# Nanobody variants against a coiled-coil protein from Picrophilus oshimae

One glutamate on the target's helical surface had much of the starting nanobody's CDR3 gathered around it. It belonged to a broadly acidic face of the t-SNARE coiled-coil homology domain-containing protein from Picrophilus oshimae. All structures and binding effects here came from prediction and were not measured, so they are at best informed guesses.

Target sequence: MSVRTDIENLKKQKEILEDFISKLNDAMEDAVTSINDKTDDLELNDDDEQILTEVSLLSEAVEVDMMHLLRDLEELVQGMDDMDKKFKLSK

Starting nanobody: QVQLQESGGGLVQPGGSLRLSCAASGRKFGVYAVGWFRQAPGKGREFVASIGPGGALADYTDSVKGRFTISRDNAKNTMYLQMNNLKPEDTATYYCARSKTFRYRRGEEEYDHWGQGTQVTVSS

Here is the predicted structure of the unmutated complex.
């Protein structure tokens, strides 16, 4: 199996991951928004508000972690591509 | 229910600085992303900057990168826009806005609560 084929297979898995991350971010946003909408008319104490704030902060942290994962994967693929092209490893 | 009020606008010479504030009333300020938009006379409202609920993640339109800094203090229910090296092109009414969600986005349709605006004029 060629180096080019291995790199292309990794690119395909990266694309699948990008799509999954997009769907996960949308689902997370929908869930957080629904909770926040349903609590707008409630009498919240300080502990309740702290929990809602923590949910938003954790949701943001998950999104950031997934963004960093994609960035690192993109850099990995680009580095492999560069080496393959420079040294003609697929030939 | 939530109300947003901008302050800190004014007249300034090119190269000068201003700091805008946006005070939010009510609860749950820290659960939402917030942002700044601006509207020059005869133009549509355009995105300037947005910041996530944690205050660590921010986005800027290209023309203000490196000159403007968005920040927030959730304990004070307040968001800020530090504007440095101001240019005549920055002249506009500046609006603060609260997003529907925790995500800091550029589209004005993503924001459901708006302040009344504060004027910034950059002129010699």
């Amino acid at each position: 199996m060629s180096v080019r084929t291995d790199i292309e297979n990794l690119k395909k898995q990266k694309e699948i991951l990008e799509d999954f991350i997009s769907k996960l971010n949308d689902a997370m946003e929908d869930a957080v928004t629904s909770i926040n909408d349903k609590t707008d008319d409630l009498e919240l104490n300080d502990d309740d508000e702290q929990i809602l704030t923590e949910v938003s902060l954790l949701s943001e942290a998950v999104e950031v972690d997934m963004m960093h994962l994609l960035r690192d994967l993109e850099e990995l693929v680009q580095g492999m591509d560069d080496m393959d092209k420079k040294f003609k490893l697929s030939k | 229910q939530v109300q947003l009020q901008e302050s800190g606008g004014g007249l300034v010479q090119p190269g000068g600085s201003l700091r805008l504030s946006c005070a939010a009333s009510g609860r749950k300020f820290g659960v939402y992303a917030v942002g700044w938009f601006r509207q020059a006379p005869g133009k549509g409202r355009e995105f300037v900057a947005s910041i996530g609920p944690g205050g660590a993640l921010a986005d800027y339109t290209d023309s203000v990168k490196g000159r403007f800094t968005i920040s927030r203090d959730n304990a004070k229910n307040t968001m800020y826009l530090q504007m440095n090296n101001l240019k005549p092109e920055d002249t506009a009414t500046y609006y603060c806005a609260r997003s529907k969600t925790f995500r800091y986005r550029r589209g004005e349709e993503e924001y459901d609560h708006w302040g009344q605006g504060t004027q910034v004029t950059v002129s010699s």

Numbering runs sequentially along each chain, without an antibody scheme. That glutamate was target E29. In the starting model, CDR3 covered it and reached target D26 and E63, CDR2 lay by target E60 and V64, and CDR1 stretched across target N36, D40, D46 and E49. All swaps were in the binder, and each variant was made from and compared with the template, the best design up to that point.

1. K100Q and R103L were made together in CDR3. K100 had only grazed target T33, while R103 formed salt bridges with target D26, E29 and E63. The variant ranked lower, and the model could not place it reliably. Leucine cannot pair with carboxylates, so losing the arginine was the likelier cause, though the swaps were not separated.

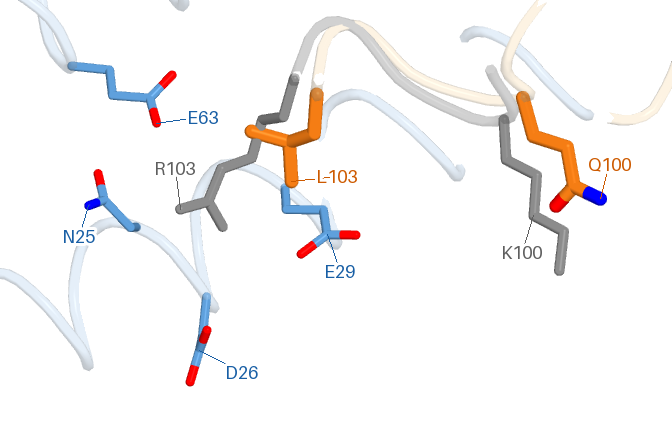
R103L and K100Q near target N25, D26, E29 and E63, with old side chains gray, new ones orange and target residues blue. In every panel, a dashed line is a polar contact in that particular model; the text goes by what most predictions agree on, which may be fewer bonds.

2. G52S in CDR2 was paired with R105H in CDR3. G52 had hardly reached target E60, and R105 had a salt bridge to target E29. Predicted affinity increased, and this became the template. S52 lay against E60 and hydrogen-bonded to it, the backbones of binder G55 and A56 joined in, and binder L57 reached target M67. H105 held E29 through a hydrogen bond. A fuller set of donors around the E60 carboxylate plausibly helped, but neither swap was tested alone.

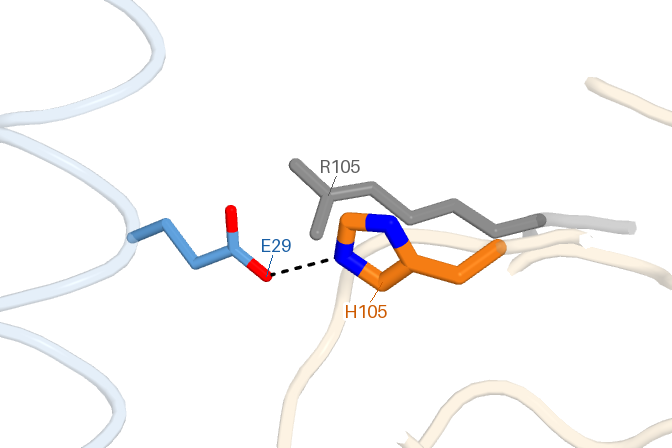
R105H beside target E29.

3. The next variant carried G30D in CDR1 and F102L in CDR3. G30 had sat at the fringe of target T53 and S56, whereas the F102 ring rested on target M28, E29, V32, S56, S59 and E60. It ranked far lower, with no dependable binding pose. Leucine may have covered that broad patch poorly, or the acidic surface may have repelled the aspartate.

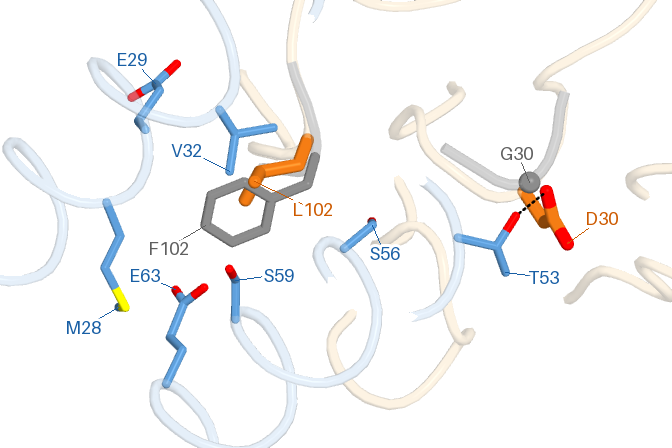
F102L and G30D with target M28, E29, V32, T53, S56, S59 and E63.

4. F102W alone enlarged the ring that lay over target M28, V32 and their neighbours. Predicted affinity was essentially unchanged, and the template was kept. W102 covered the same residues and hydrogen-bonded to target E63, while binder R98 gained a salt bridge to target D40 and the binder K100 backbone bonded to target N36. The patch evidently had room for a larger aromatic, but the extra contacts brought no clear benefit.

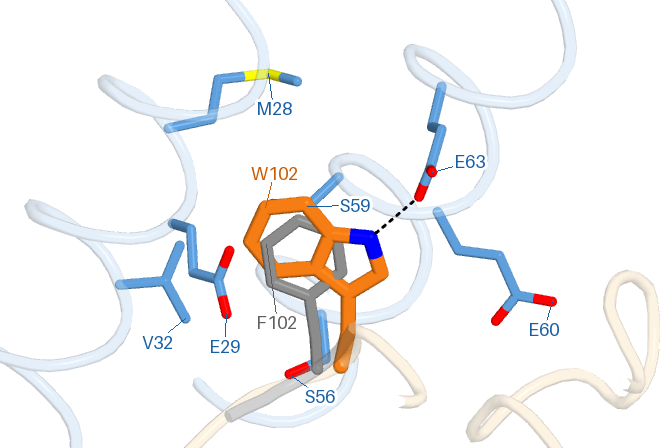
F102W among target M28, E29, V32, S56, S59, E60 and E63.

5. F29A in CDR1 was combined with G55P in CDR2. Binder F29 had no consistent contact with the target, and the G55 backbone hydrogen-bonded to target E60. Predicted affinity fell sharply, and no convincing complex emerged. Proline lacks the amide hydrogen needed to donate to a carboxylate, and it restricts the turn. F29 may also have supported CDR1 from within, so either swap could have been responsible.

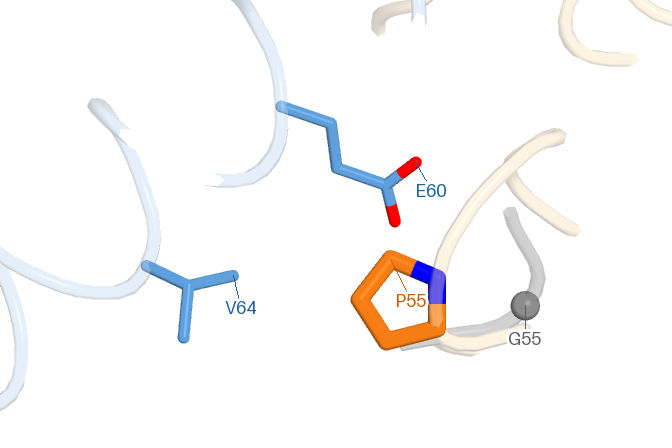
G55P near target E60 and V64.

6. P53H and L57T both altered CDR2. Binder P53 had lightly brushed target S56, L57 and E60, and binder L57 had leaned on target E63, V64 and M67. The pair ranked far below the template, and its placement was uncertain. Removing the proline may have loosened the turn, while threonine offered less nonpolar surface to the valine and methionine.

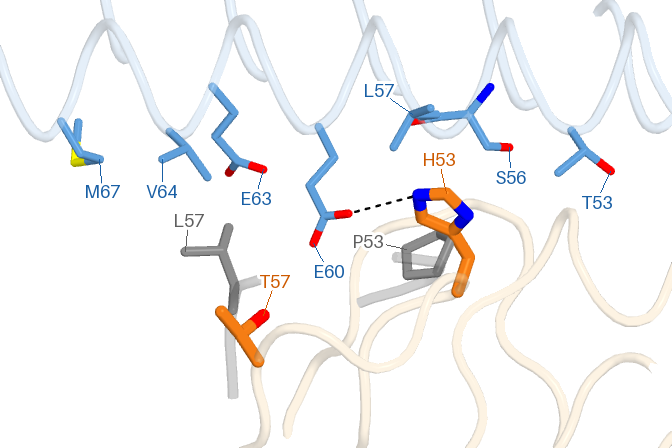
P53H and L57T with target T53, S56, L57, E60, E63, V64 and M67.

7. G54Y and G55S replaced adjacent CDR2 glycines, both of which had backbone hydrogen bonds to target E60. Predicted affinity decreased. Those bonds survived, and Y54 added contact with target S56, L57 and E60 and a hydrogen bond to the target T53 backbone. Binder F102, however, lost touch with S56. The turn may have needed backbone angles that glycine adopts more easily, outweighing the added surface.

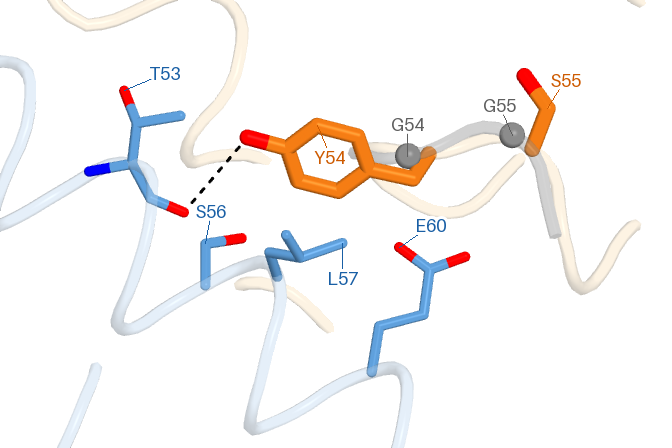
G54Y and G55S beside target T53, S56, L57 and E60.

8. G54K changed only the first of those glycines, again a backbone partner of target E60. This variant ranked much lower. K54 kept the backbone bond and lay against target L57 but found no salt bridge, and binder F102 again left target S56. As with tyrosine, a large side chain here probably strained the turn or nudged the binder out of position, and a positive charge did not compensate.

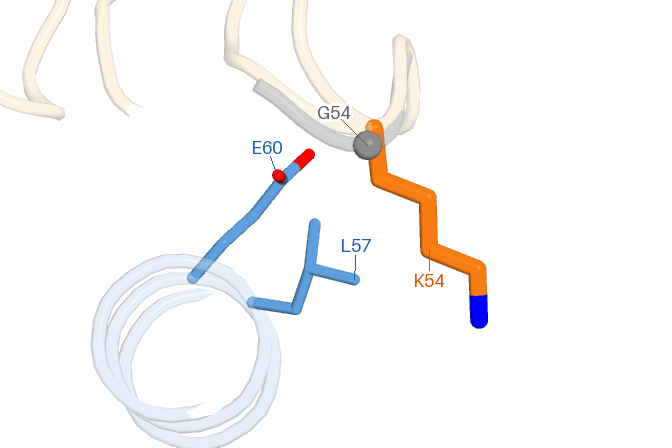
G54K next to target L57 and E60.

9. R27L in CDR1 was tried with P53H in CDR2. R27 had formed salt bridges with target D46 and E49 and a hydrogen bond to the target L44 backbone, while P53 only skimmed target S56, L57 and E60. A large drop in predicted affinity followed, and the model settled on no trustworthy pose. Leucine gave up the charge pairing, but P53H had also been in variant 6 and may have been enough to do the damage.

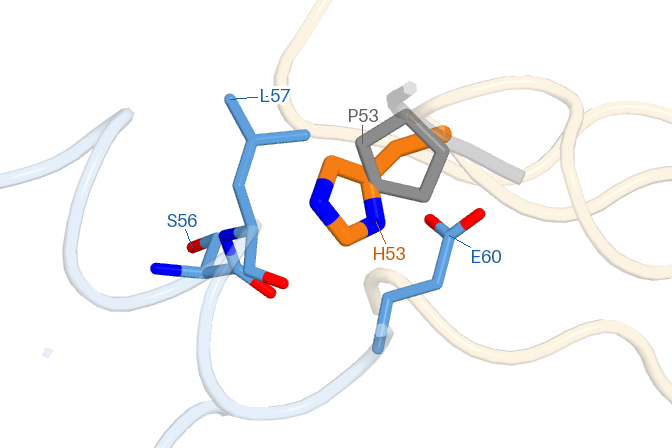
P53H near target S56, L57 and E60.

10. K28G, V31A and H105S were introduced together. K28 had paired with target D40, hydrogen-bonded to target N36, T39 and E49, and lain along target L52. V31 had touched target L52 and T53, with a backbone bond to target S56, and H105 had bonded to target E29. The combination ranked lower. G28 retained only a faint contact with E49, and S105 no longer held the target, whereas A31 kept L52 and the S56 bond. Losing the lysine's network was the most plausible cost, though it was not isolated.

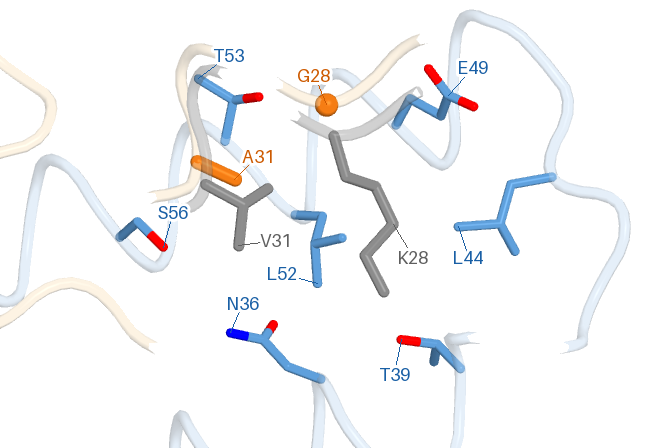
K28G and V31A with target N36, T39, L44, E49, L52, T53 and S56.

11. T101S removed a methyl group from a CDR3 residue that rested against target E29 and, in this template, hydrogen-bonded to target T33. Predicted affinity rose, and the swap was carried forward. S101 directed its hydrogen bond to E29 instead. Binder R98 paired with target D40 and binder V31 reached target N36, although binder D112 also came near the like-charged D40. The unbranched side chain probably let the hydroxyl meet the glutamate more comfortably.

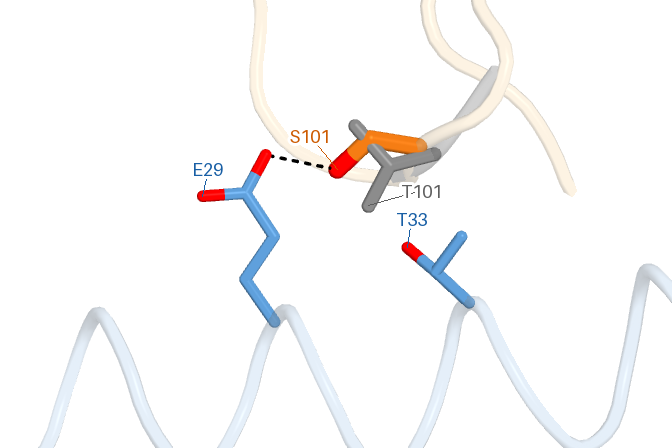
T101S beside target E29 and T33.

12. L57I exchanged the binder leucine lying on target E63, V64 and M67 for its isomer. The ranking stayed about level, so leucine remained. I57 touched the same residues, suggesting that this patch accepted either branching pattern in a nonpolar side chain of that size.

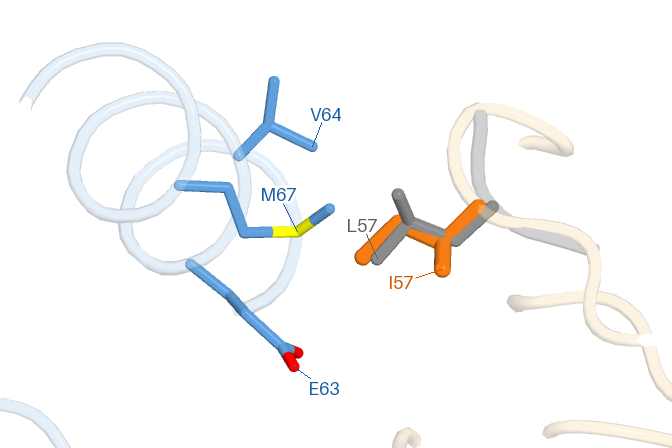
L57I against target E63, V64 and M67.

13. K28L, P53R and L57H spanned CDR1 and CDR2. K28 had the salt bridge to target D40 and its surrounding hydrogen bonds, P53 rested on target S56, and binder L57 covered target E63, V64 and M67. Predicted affinity decreased greatly, leaving no reliable pose. Leucine could mimic the lysine's hydrocarbon stem but not its charged tip. With the proline and a nonpolar contact also altered, the loss could not be assigned to one swap.

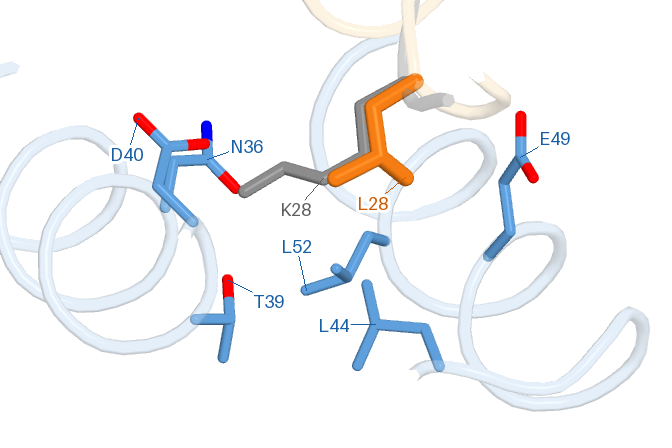
K28L, with the variant laid onto the earlier design's pose, among target N36, T39, D40, L44, E49 and L52.

14. S52L, A56L and S101V put larger nonpolar groups at small residues. Binder S52 had hydrogen-bonded to target E60, as had the A56 backbone, and S101 had bonded to target E29. The variant ranked far lower. Binder L52 and V101 still touched the glutamates but made no hydrogen bonds to them, while L56 kept its backbone bond and reached target V64. The bond from binder G55 to E60 and the salt bridge from binder R98 to target D40 disappeared. Covering carboxylates while removing their hydroxyl partners was probably costly.

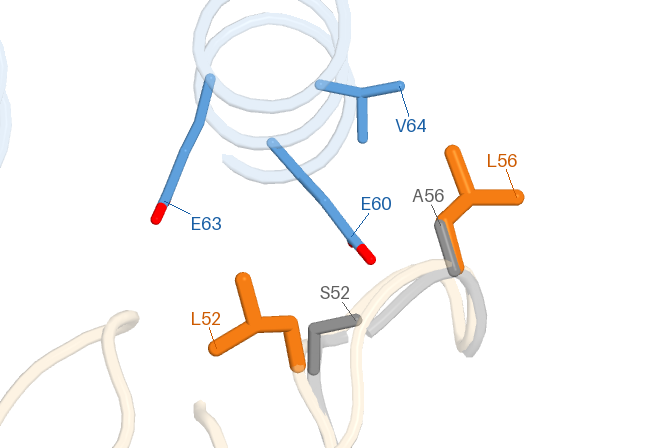
A56L and S52L around target E60, E63 and V64.

15. V31A was combined with F102Y and Y104I. V31 had touched target N36, L52 and T53, with a backbone bond to target S56. F102 had lain on target M28, E29, V32, S59 and E60, and Y104 had no lasting target contact. Predicted affinity increased greatly, and all three swaps entered the template. A31 kept only its backbone bond, Y102 traded M28 for S56, and I104 stayed clear of the target. Binder D112 no longer sat close to target D40. These modest shifts did not explain so large a gain, and no swap could be credited individually.

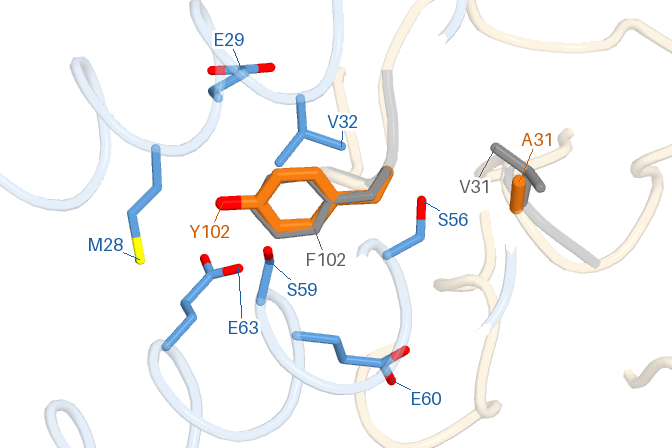
F102Y and V31A with target M28, E29, V32, S56, S59, E60 and E63.

16. K100R, S101Y and R103S were all in CDR3. K100 had been marginally in contact with target T33, S101 had bonded to target E29, and R103 had bridged target D26, E29 and E63. This design ranked below the template. R100 found a salt bridge to target D37, but Y101 lay on E29 and T33 without a hydrogen bond, and S103 kept just a bond to E63. Binder D112 again approached target D40. The new charge pair apparently could not replace the polar contacts lost around E29.

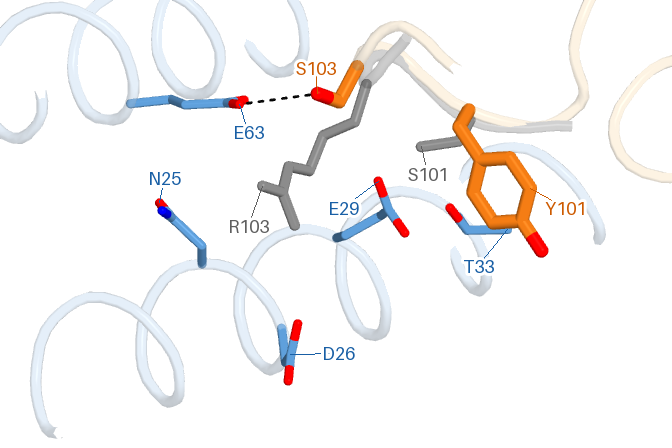
R103S and S101Y near target N25, D26, E29, T33 and E63.

17. G30E, L57V and Y102W changed one residue in each CDR. G30 had been just within reach of target T53 and L57, binder L57 had rested on target V64 and M67, and Y102 had covered target E29, V32, S56, S59 and E60. Predicted affinity went down. E30 hydrogen-bonded to T53, V57 lost M67 and scarcely met V64, and W102 exchanged E29 for target M28. Binder R27 shifted from target D46 toward D40. Since tryptophan had been tolerated in variant 4, the shorter valine and the added acid were reasonable suspects, although losing the tyrosine may also have mattered.

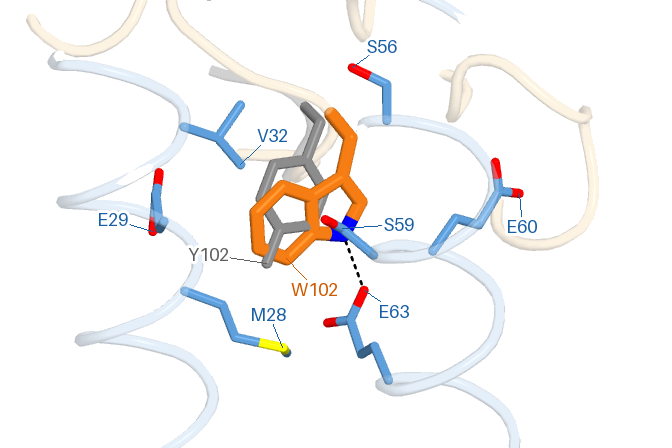
Y102W among target M28, E29, V32, S56, S59, E60 and E63.

18. R27K replaced the arginine that paired with target D46 and E49 and bonded to the target L44 backbone. Predicted affinity held roughly steady, and arginine was retained. K27 kept only its contact and salt bridge with E49, which suggested that a positive charge there supplied most of what this position offered.

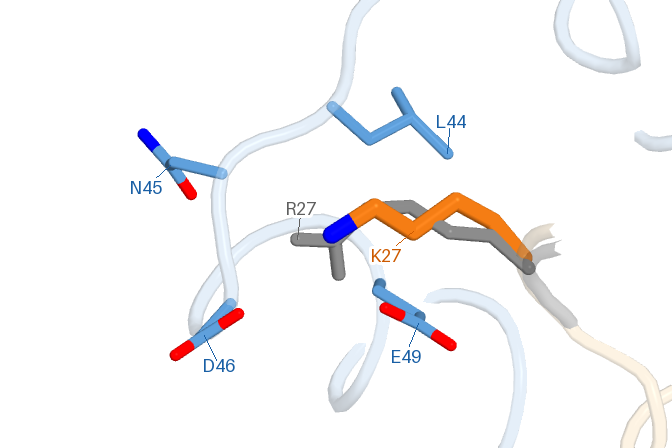
R27K beside target L44, N45, D46 and E49.

The best design overall was variant 15, carrying V31A, G52S, T101S, F102Y, Y104I and R105H. It ranked far higher than the starting nanobody, and its interface was modelled with confidence.

Final nanobody: QVQLQESGGGLVQPGGSLRLSCAASGRKFGAYAVGWFRQAPGKGREFVASISPGGALADYTDSVKGRFTISRDNAKNTMYLQMNNLKPEDTATYYCARSKSYRIHRGEEEYDHWGQGTQVTVSS

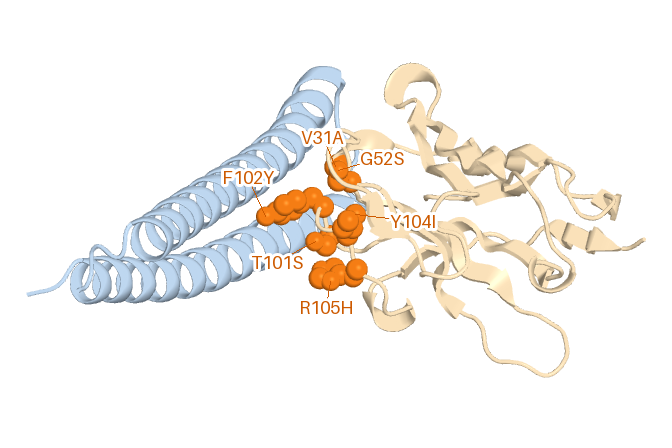
The whole final complex, with the target pale blue, the binder pale orange and side chains that differ from the start as orange spheres.

Against this target, the predictions favored a binder that met each acidic patch with positive charges or hydrogen-bond donors. In CDR3, that meant R103 among target D26, E29 and E63, a small hydroxyl side chain at 101 for E29, and an aromatic ring at 102 over target V32 and its neighbours. Tyrosine filled that position in the best design, with H105 also bonding to E29. In CDR1, they favored K28 reaching target D40, N36 and T39, and either arginine or lysine at 27 for target E49. In CDR2, they favored a compact turn of S52, P53, G54, G55 and A56 around target E60, followed by leucine or isoleucine at 57 for target V64 and M67.

The predictions disfavored bulky replacements in that turn, acidic residues at binder position 30, removal of the charges at 27, 28 or 103, and nonpolar groups in place of the serines facing the glutamates. Most of these preferences were inferred from combined swaps, with the cost of G54K and the benefit of T101S the clearest isolated effects. Additional contacts alone did not reliably raise predicted affinity.